# Antibody side chains at the interface with a Bradyrhizobium DUF6894 protein

The target was a DUF6894 domain-containing protein from Bradyrhizobium.

Target sequence: MRFYFDYQDSAGIILDDQGEELSDLAAARDAAMRYLAEGIRDHSPSGLTDKLSVFVRTRDVPIMTVSATIEVTAATPSGIDRKLS

Starting antibody Fv, with heavy chain (HC) and light chain (LC) each numbered sequentially: VH: QVQLVQSGAEVKKPGASVKVSCKASGYTSPFDLIHWVRQAPGQGLEWMGRIIPGSPFRKYAPRLQDRVTMTRDTSTSTVYMELSSLRSEDTAVYYCARNGEEGSTVAKYWGQGTTVTVSS VL: DVVMTQSPLSLPVTLGQPASISCKSSQSLVDDDGDIYLNWFQQRPGQSPRRLIYEASKRSSGVPDRFSGSGSGTDFTLKISRVEAEDVGVYYCMQSFATPYTFGQGTRLEIK

Predicted structure:
Amino acid sequence: MRFYFDYQDSAGIILDDQGEELSDLAAARDAAMRYLAEGIRDHSPSGLTDKLSVFVRTRDVPIMTVSATIEVTAATPSGIDRKLS
Amino acid sequence: QVQLVQSGAEVKKPGASVKVSCKASGYTSPFDLIHWVRQAPGQGLEWMGRIIPGSPFRKYAPRLQDRVTMTRDTSTSTVYMELSSLRSEDTAVYYCARNGEEGSTVAKYWGQGTTVTVSS
Amino acid sequence: DVVMTQSPLSLPVTLGQPASISCKSSQSLVDDDGDIYLNWFQQRPGQSPRRLIYEASKRSSGVPDRFSGSGSGTDFTLKISRVEAEDVGVYYCMQSFATPYTFGQGTRLEIK
């Protein structure tokens, strides 16, 4: 079965037009998780919170989404709340 | 008219690393899928992997997965292939190749090739 | 990995005569929608590869119509209707169905 892996971050969405032949949904989920990990590896901080998503589909049918939320929290000296945005 | 221009020839010792660049000019897109393909002297073509410059996604040939890294600099329309722990059998011409404008039209445009020589 | 097998590996041809190159894959290169993931490349002496055919039978822009591709499933053929001197080089089939993408061994075409 051919699965397509679209990528979304704060910069926008990139559609997969090539696809990948995989045996089943478990294989597709595992591939999506590896792709999400690559997104986290390459992520450049743009603010305090970012979301990365990999959308798994057949050519026309959505199958699943894997996502990660990245949060940056500054250590706060007593009495002062600082935001890194 | 799309052009792919690669960095110059390299001579390396076993155990070193090499990083080859491939700069795209003409019409370019963050969706342009870039392949790396190598050819040992007198041998056929071997696909090494692919990168989509606008995404973090990479796919490497399993034989090279532990030694190859592909990166990008979208501000200069340049992709890089780095091969570590070089051996004499890594002596080859290294090509970058870009897919066509429409659909999954594989490796339509090719760079001029970069000769990498690994010798003791 | 999908194994791609070309025959012949060496193909001497008389100028102006037809040439035919076979490529066989170890598994089907056709997806559920009927799309075919077989490509042909030409490498002239001392040059980078050049794509001739994609999707088994579609000619790349700028490729002469004397080149034609055919086949489906696991059996594919590249034909040159009338060989010209500029056709000298090595021809590769390549599958883009499944990673790692793999090439045939190459067929060296020479004018005899």

All structures here were computer predictions, and each effect was calculated from the modelled interface rather than measured.

## The heavy-chain loops CDR-H2 and CDR-H3

The first design carried HC R58E, in CDR-H2, and was expected to hurt relative to the starting baseline. HC Arg58 had formed a salt bridge with target Asp42 and a backbone hydrogen bond to target Glu38, despite lying near the target's positive Arg41. With glutamate, the binder could not be placed reliably. Reversing the charge beside these acidic helix residues was a plausible cause, and arginine was kept.

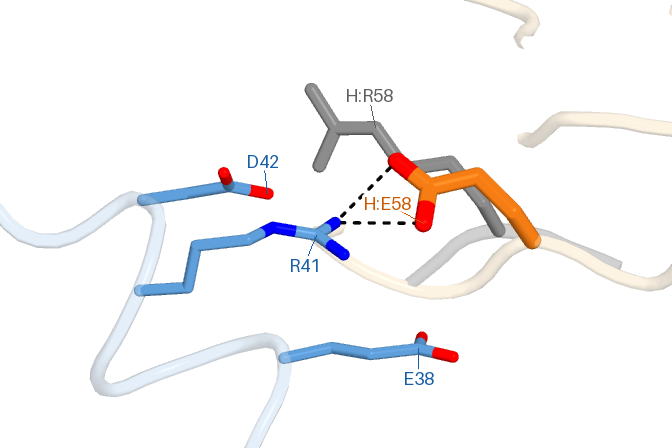
HC R58E, with the old side chain in gray, the new one in orange, and target Glu38, Arg41 and Asp42 in blue. In every panel, a dashed line is a polar contact in that particular model; the text goes by what most predictions agree on, which may be fewer bonds.

For HC G103R, in CDR-H3, the predicted effect was positive. The glycine had only grazed target Asp17, whereas the arginine lay near target Arg59. Like charges normally repel, so this contact did not explain the gain. Arginines can stack their flat ends together, but that remained only a possibility here. This design became the baseline.

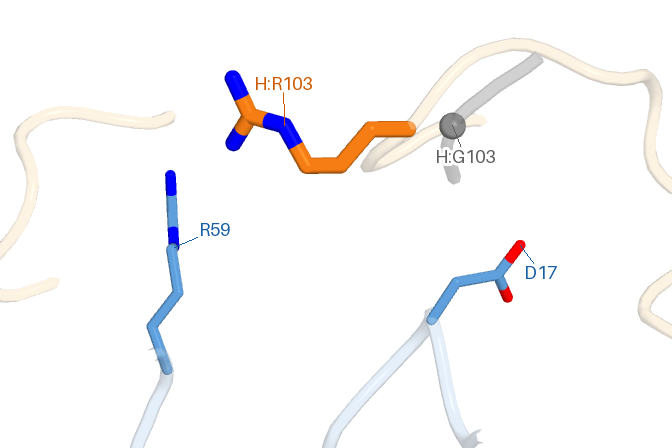
HC G103R, shown with target Asp17 and Arg59.

## CDR-L3 and the heavy-chain loops

LC F97T, in CDR-L3, was expected to hurt. LC Phe97 had rested against target Glu21 and made a backbone hydrogen bond to target Arg2. Threonine kept that bond and added another to Arg2, as did the backbone of neighbouring LC Ser96, but the Glu21 contact disappeared. The extra hydrogen bonding apparently could not make up for the broad surface of the ring, so phenylalanine stayed.

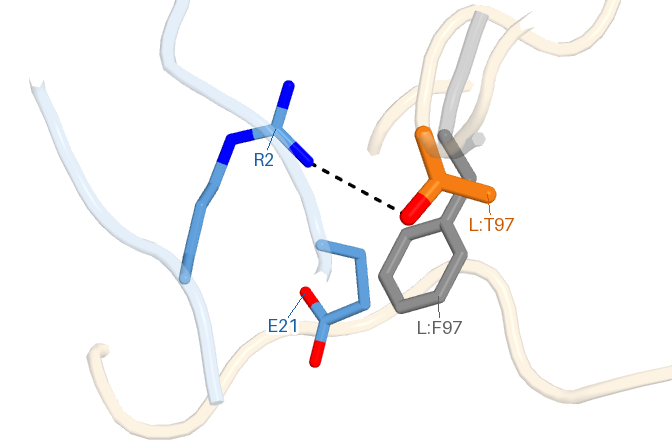
LC F97T alongside target Arg2 and Glu21.

At the same position, LC F97V had a negative predicted effect. Valine preserved the backbone bond to target Arg2 but lost the packing against target Glu21, and elsewhere HC Phe31 came away from target Leu15. Since both a polar and a nonpolar short side chain fell behind, reach and shape probably mattered more than hydrophobicity alone. The baseline stood.

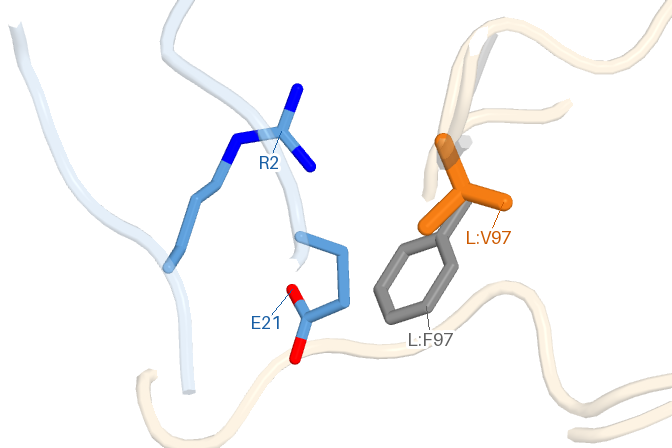
LC F97V with Arg2 and Glu21 of the target.

The next design combined HC R58Y + LC Y101F, and its predicted effect was strongly negative. No dependable model of the complex emerged. Tyrosine removed the charge that had paired HC Arg58 with target Asp42, while phenylalanine removed the hydroxyl of LC Tyr101, a CDR-L3 residue only marginally in contact with target Gln18 in this baseline. Either loss could have contributed, and neither replacement was retained.

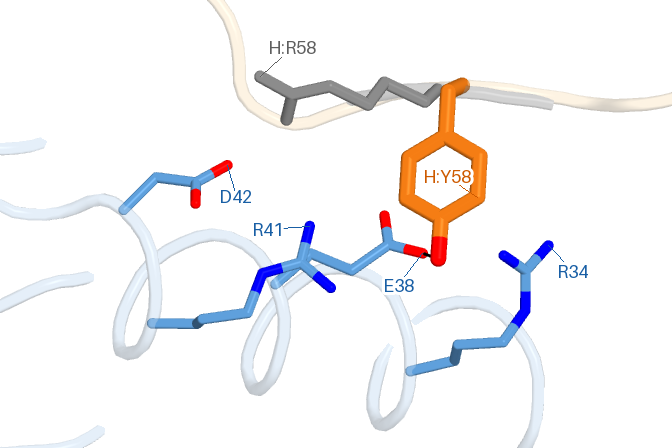
HC R58Y and target Arg34, Glu38, Arg41 and Asp42.

## Around the target's Asp17 and Gln18

HC T105L, in CDR-H3, was expected to hurt. Threonine had just brushed target Gln18, while leucine packed against both Asp17 and Gln18. LC Tyr101 gained a hydrogen bond to Gln18, but HC Asn99 lost its own, and HC Phe31 lost contact with target Leu15. The larger, nonpolar side chain may have disturbed this polar loop even as it touched more of it. Leucine was not carried forward.

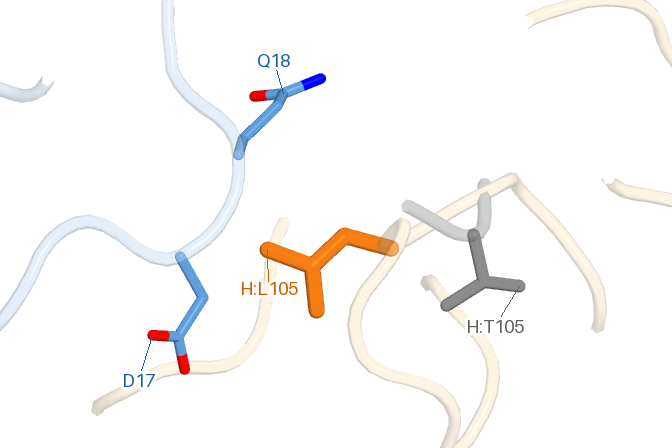
HC T105L, shown with target Asp17 and Gln18.

In CDR-H1, HC F31N was expected to help. Phenylalanine had lain against target Ile14 and Leu15, and asparagine exchanged those contacts for a hydrogen bond to target Asp17. An amide can donate a hydrogen bond to a carboxylate, which seemingly suited this spot better than a bulky hydrophobic ring did. The new baseline carried HC F31N + HC G103R.

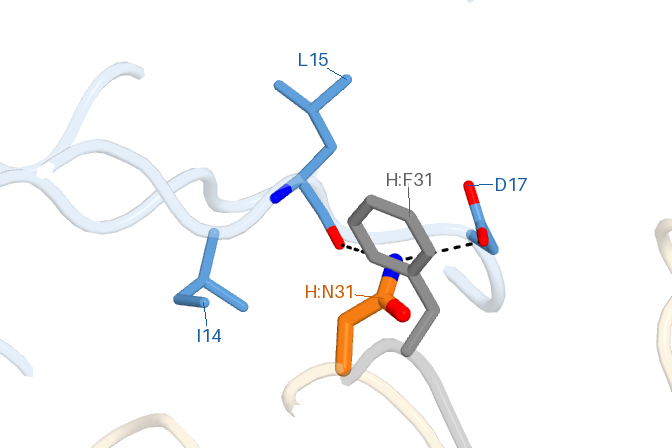
HC F31N with target Ile14, Leu15 and Asp17.

The predicted effect of HC T105S + LC Y37H was positive. HC Thr105 had no consistent target contact in this baseline, and serine made only a glancing one with target Gln18. In CDR-L1, histidine kept the tyrosine's packing against target Arg2 but gave up its hydrogen bonds to Arg2 and Arg59.

Nearby contacts shifted toward target Arg2. LC Asp31 now packed against it and lost a salt bridge with target Arg59, while LC Ser96 moved its backbone hydrogen bond from target Gln18 to Arg2. A better fit around Arg2 may have been responsible, but neither replacement could be credited alone. Both entered the baseline.

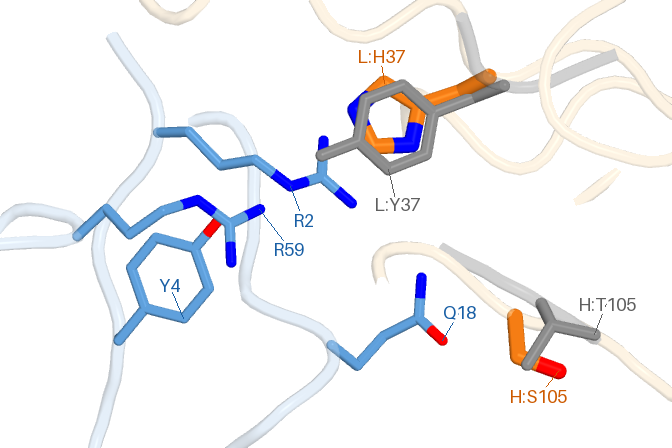
LC Y37H and HC T105S with target Arg2, Tyr4, Gln18 and Arg59.

## The target's aromatic patch

HC F57W + LC H37D was expected to hurt greatly. HC Phe57, in CDR-H2, had nestled among target Phe5, Tyr7, Tyr35 and Val54, and LC His37 had leaned on target Arg2. The new complex was too uncertain for its contacts to be read. Tryptophan might have crowded the patch, or aspartate might have lacked the ring surface to cover Arg2 despite its complementary charge. The pair was dropped.

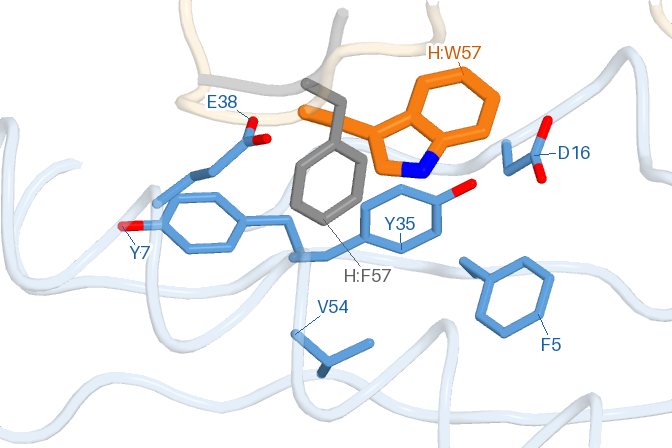
HC F57W with target Phe5, Tyr7, Asp16, Tyr35, Glu38 and Val54.

Combining HC F57I + HC N99D gave a strongly negative predicted effect. Isoleucine still reached target Phe5 and Tyr35, but not Tyr7 or Val54. In CDR-H3, aspartate retained the asparagine's hydrogen bond to target Gln18 and also packed against it.

Elsewhere, HC Pro56 lost contact with target Asp42, and HC Arg58 traded its backbone bond to target Glu38 for a salt bridge. HC Arg50 gained a hydrogen bond to the backbone of target Gly19, and HC Lys59 approached the like-charged target Arg34. This design alone could not assign the cause, and the baseline remained.

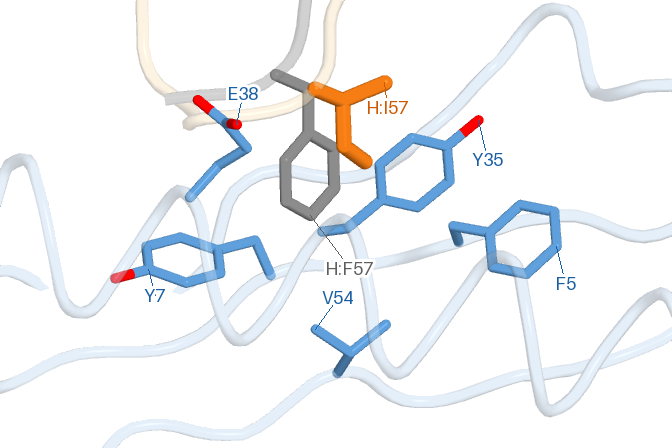
HC F57I and target Phe5, Tyr7, Tyr35, Glu38 and Val54.

On its own, HC F57I was predicted to be about neutral. Isoleucine again held target Phe5 and Tyr35 while losing Tyr7 and Val54, and HC Lys59 again neared target Arg34. The patch thus seemed to tolerate a smaller hydrophobic residue. That implicated HC N99D, alone or in combination, in the preceding loss, perhaps because a charge beside target Gln18 was costly to shield from water. The baseline kept HC Phe57.

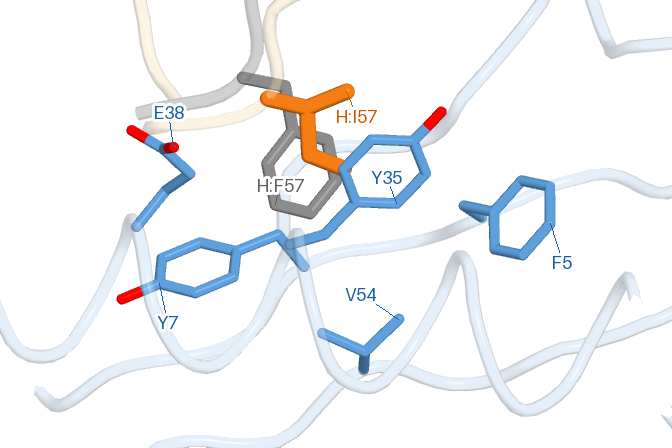
HC F57I, shown with the target's Phe5, Tyr7, Tyr35, Glu38 and Val54.

## CDR-L1 and the target's Ile14 strand

LC D32S, in CDR-L1, had a negative predicted effect. Aspartate had skimmed target Met1 and Arg2, and serine skimmed only Arg2. Such faint contacts explained little, although removing a negative charge could have weakened longer-range attraction to that arginine. The aspartate was kept.

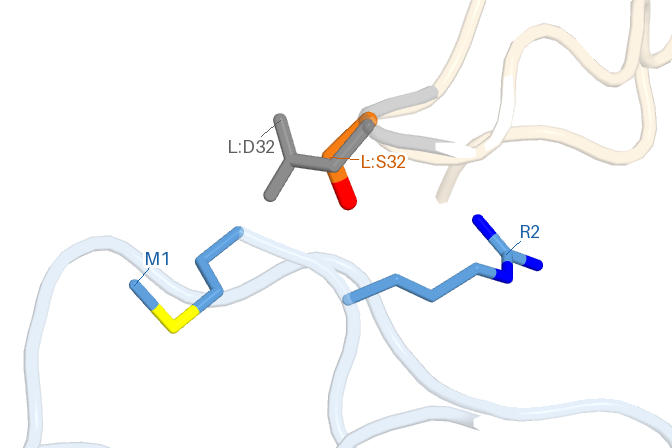
LC D32S alongside target Met1 and Arg2.

Together, HC G54A + LC D35N were expected to hurt. In CDR-H2, alanine pressed against target Ile14, which glycine had scarcely reached. However, HC Pro30 lost its own contact with Ile14, and HC Asn31 lost its hydrogen bond to target Asp17. In CDR-L1, asparagine reduced a salt bridge with target Arg59 to a slight touch. Either displacement by the added methyl group or the missing charge could have accounted for the result, and neither replacement went forward.

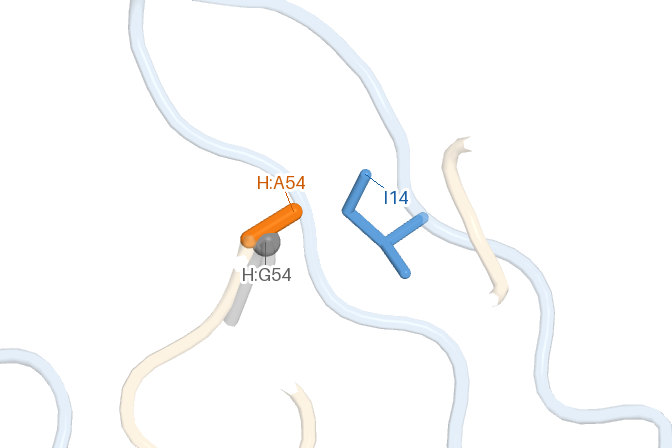
HC G54A with target Ile14.

With HC N31V + LC F97H, the predicted effect was negative. Valine swapped the hydrogen bond to target Asp17 for packing against target Ile14. Histidine preserved the phenylalanine's contacts with target Arg2 and Glu21, while HC Lys59 moved near target Arg34. Losing the Asp17 bond fitted the earlier preference for asparagine at HC position 31, but a cost from histidine could not be excluded. The baseline was unchanged.

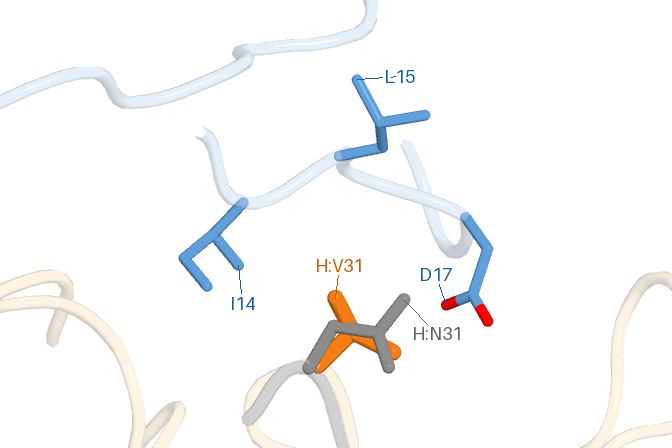
HC N31V and target Ile14, Leu15 and Asp17.

HC S55W, in CDR-H2, was expected to hurt. Serine had fitted against target Tyr7 and Ile14, and tryptophan extended that contact to Phe5 and Asp16. Meanwhile, HC Phe57 lost its hold on Phe5, and the framework residue HC Arg72 lost its salt bridge with target Asp42. The large ring appeared to gain contacts at the expense of other binder residues, so serine stayed.

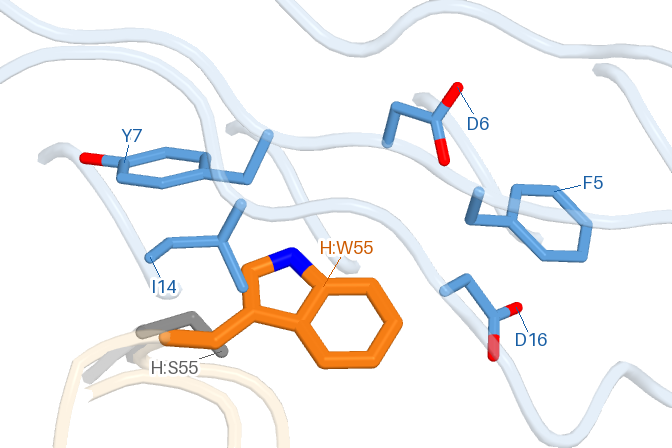
HC S55W with target Phe5, Asp6, Tyr7, Ile14 and Asp16.

## The target's helix and its Arg59 loop

The predicted effect of HC R58W was negative. Tryptophan lay against target Glu38 but made neither the arginine's backbone bond to it nor the salt bridge with target Asp42. HC Ser55 also parted from target Ile14, HC Pro56 from target Asp42, and LC Ser96 from target Arg2, while HC Lys59 neared target Arg34. Every design lacking HC Arg58 had fallen behind, suggesting that its polar contacts outweighed any repulsion from target Arg41. Arginine remained.

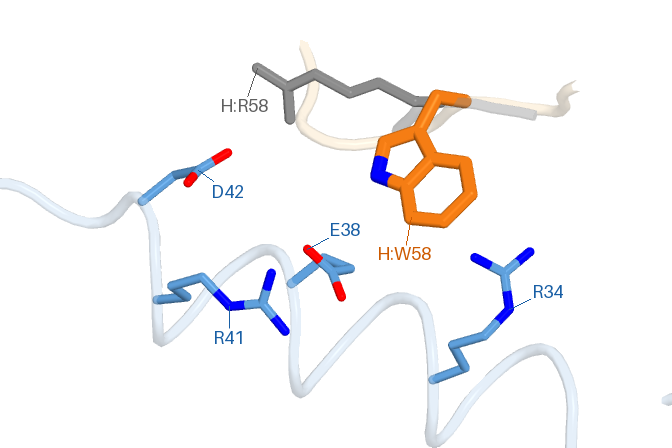
HC R58W, shown with target Arg34, Glu38, Arg41 and Asp42.

In CDR-H3, HC S104N was expected to make little difference. Serine had lightly touched target Arg59, and asparagine formed a hydrogen bond to it. Such a bond may gain little when it merely replaces bonds to water. The baseline kept serine.

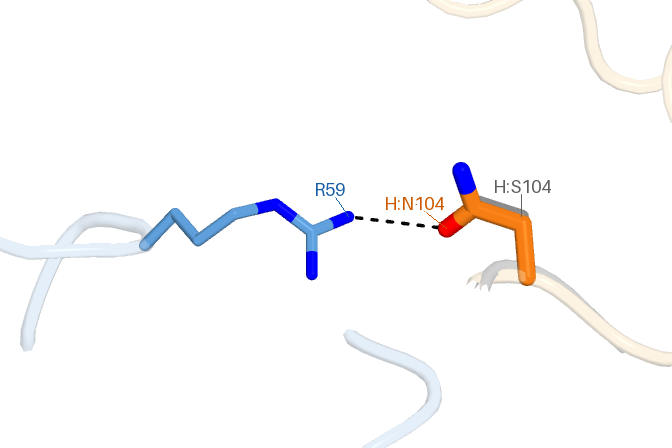
HC S104N alongside target Arg59.

## The whole interface

The best design overall carried HC F31N + HC G103R + HC T105S + LC Y37H. Its predicted effect relative to the start was strongly positive, and its interface was modelled with moderate confidence.

Final sequence: VH: QVQLVQSGAEVKKPGASVKVSCKASGYTSPNDLIHWVRQAPGQGLEWMGRIIPGSPFRKYAPRLQDRVTMTRDTSTSTVYMELSSLRSEDTAVYYCARNGEERSSVAKYWGQGTTVTVSS VL: DVVMTQSPLSLPVTLGQPASISCKSSQSLVDDDGDIHLNWFQQRPGQSPRRLIYEASKRSSGVPDRFSGSGSGTDFTLKISRVEAEDVGVYYCMQSFATPYTFGQGTRLEIK

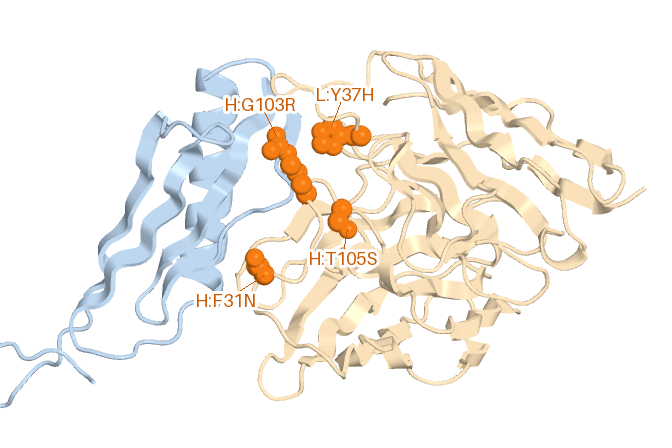
The final complex, with the target in pale blue, the binder in pale orange, and side chains that differ from the start as orange spheres.

At the target's helix and aromatic patch, the predictions favored a CDR-H2 that combined charge pairing with hydrophobic packing. HC Arg58, supported by framework HC Arg72, paired with target Asp42, and HC Lys59 paired with target Glu20. HC Pro56 and Phe57 supplied the packing, with isoleucine tolerated at position 57 and small residues retained at HC positions 54 and 55.

Around target Asp17 and Gln18, they favored compact, neutral, polar side chains: asparagine at HC position 31 and, on less direct evidence, asparagine at 99 and serine at 105. Near target Arg2, Glu21 and Arg59, they favored LC Phe97 and an acidic CDR-L1, including LC Asp32 and the salt-bridging LC Asp33 and Asp35. HC Arg103 was preferred to glycine despite its like-charged neighbour, while LC His37 was supported only together with HC Ser105.

The predictions argued against giving up HC Arg58, shortening LC Phe97, neutralizing LC Asp32, adding bulk at HC positions 55 or 105, and probably placing an acid at HC position 99. Added contacts were often expected to hurt when they displaced ones the binder already made.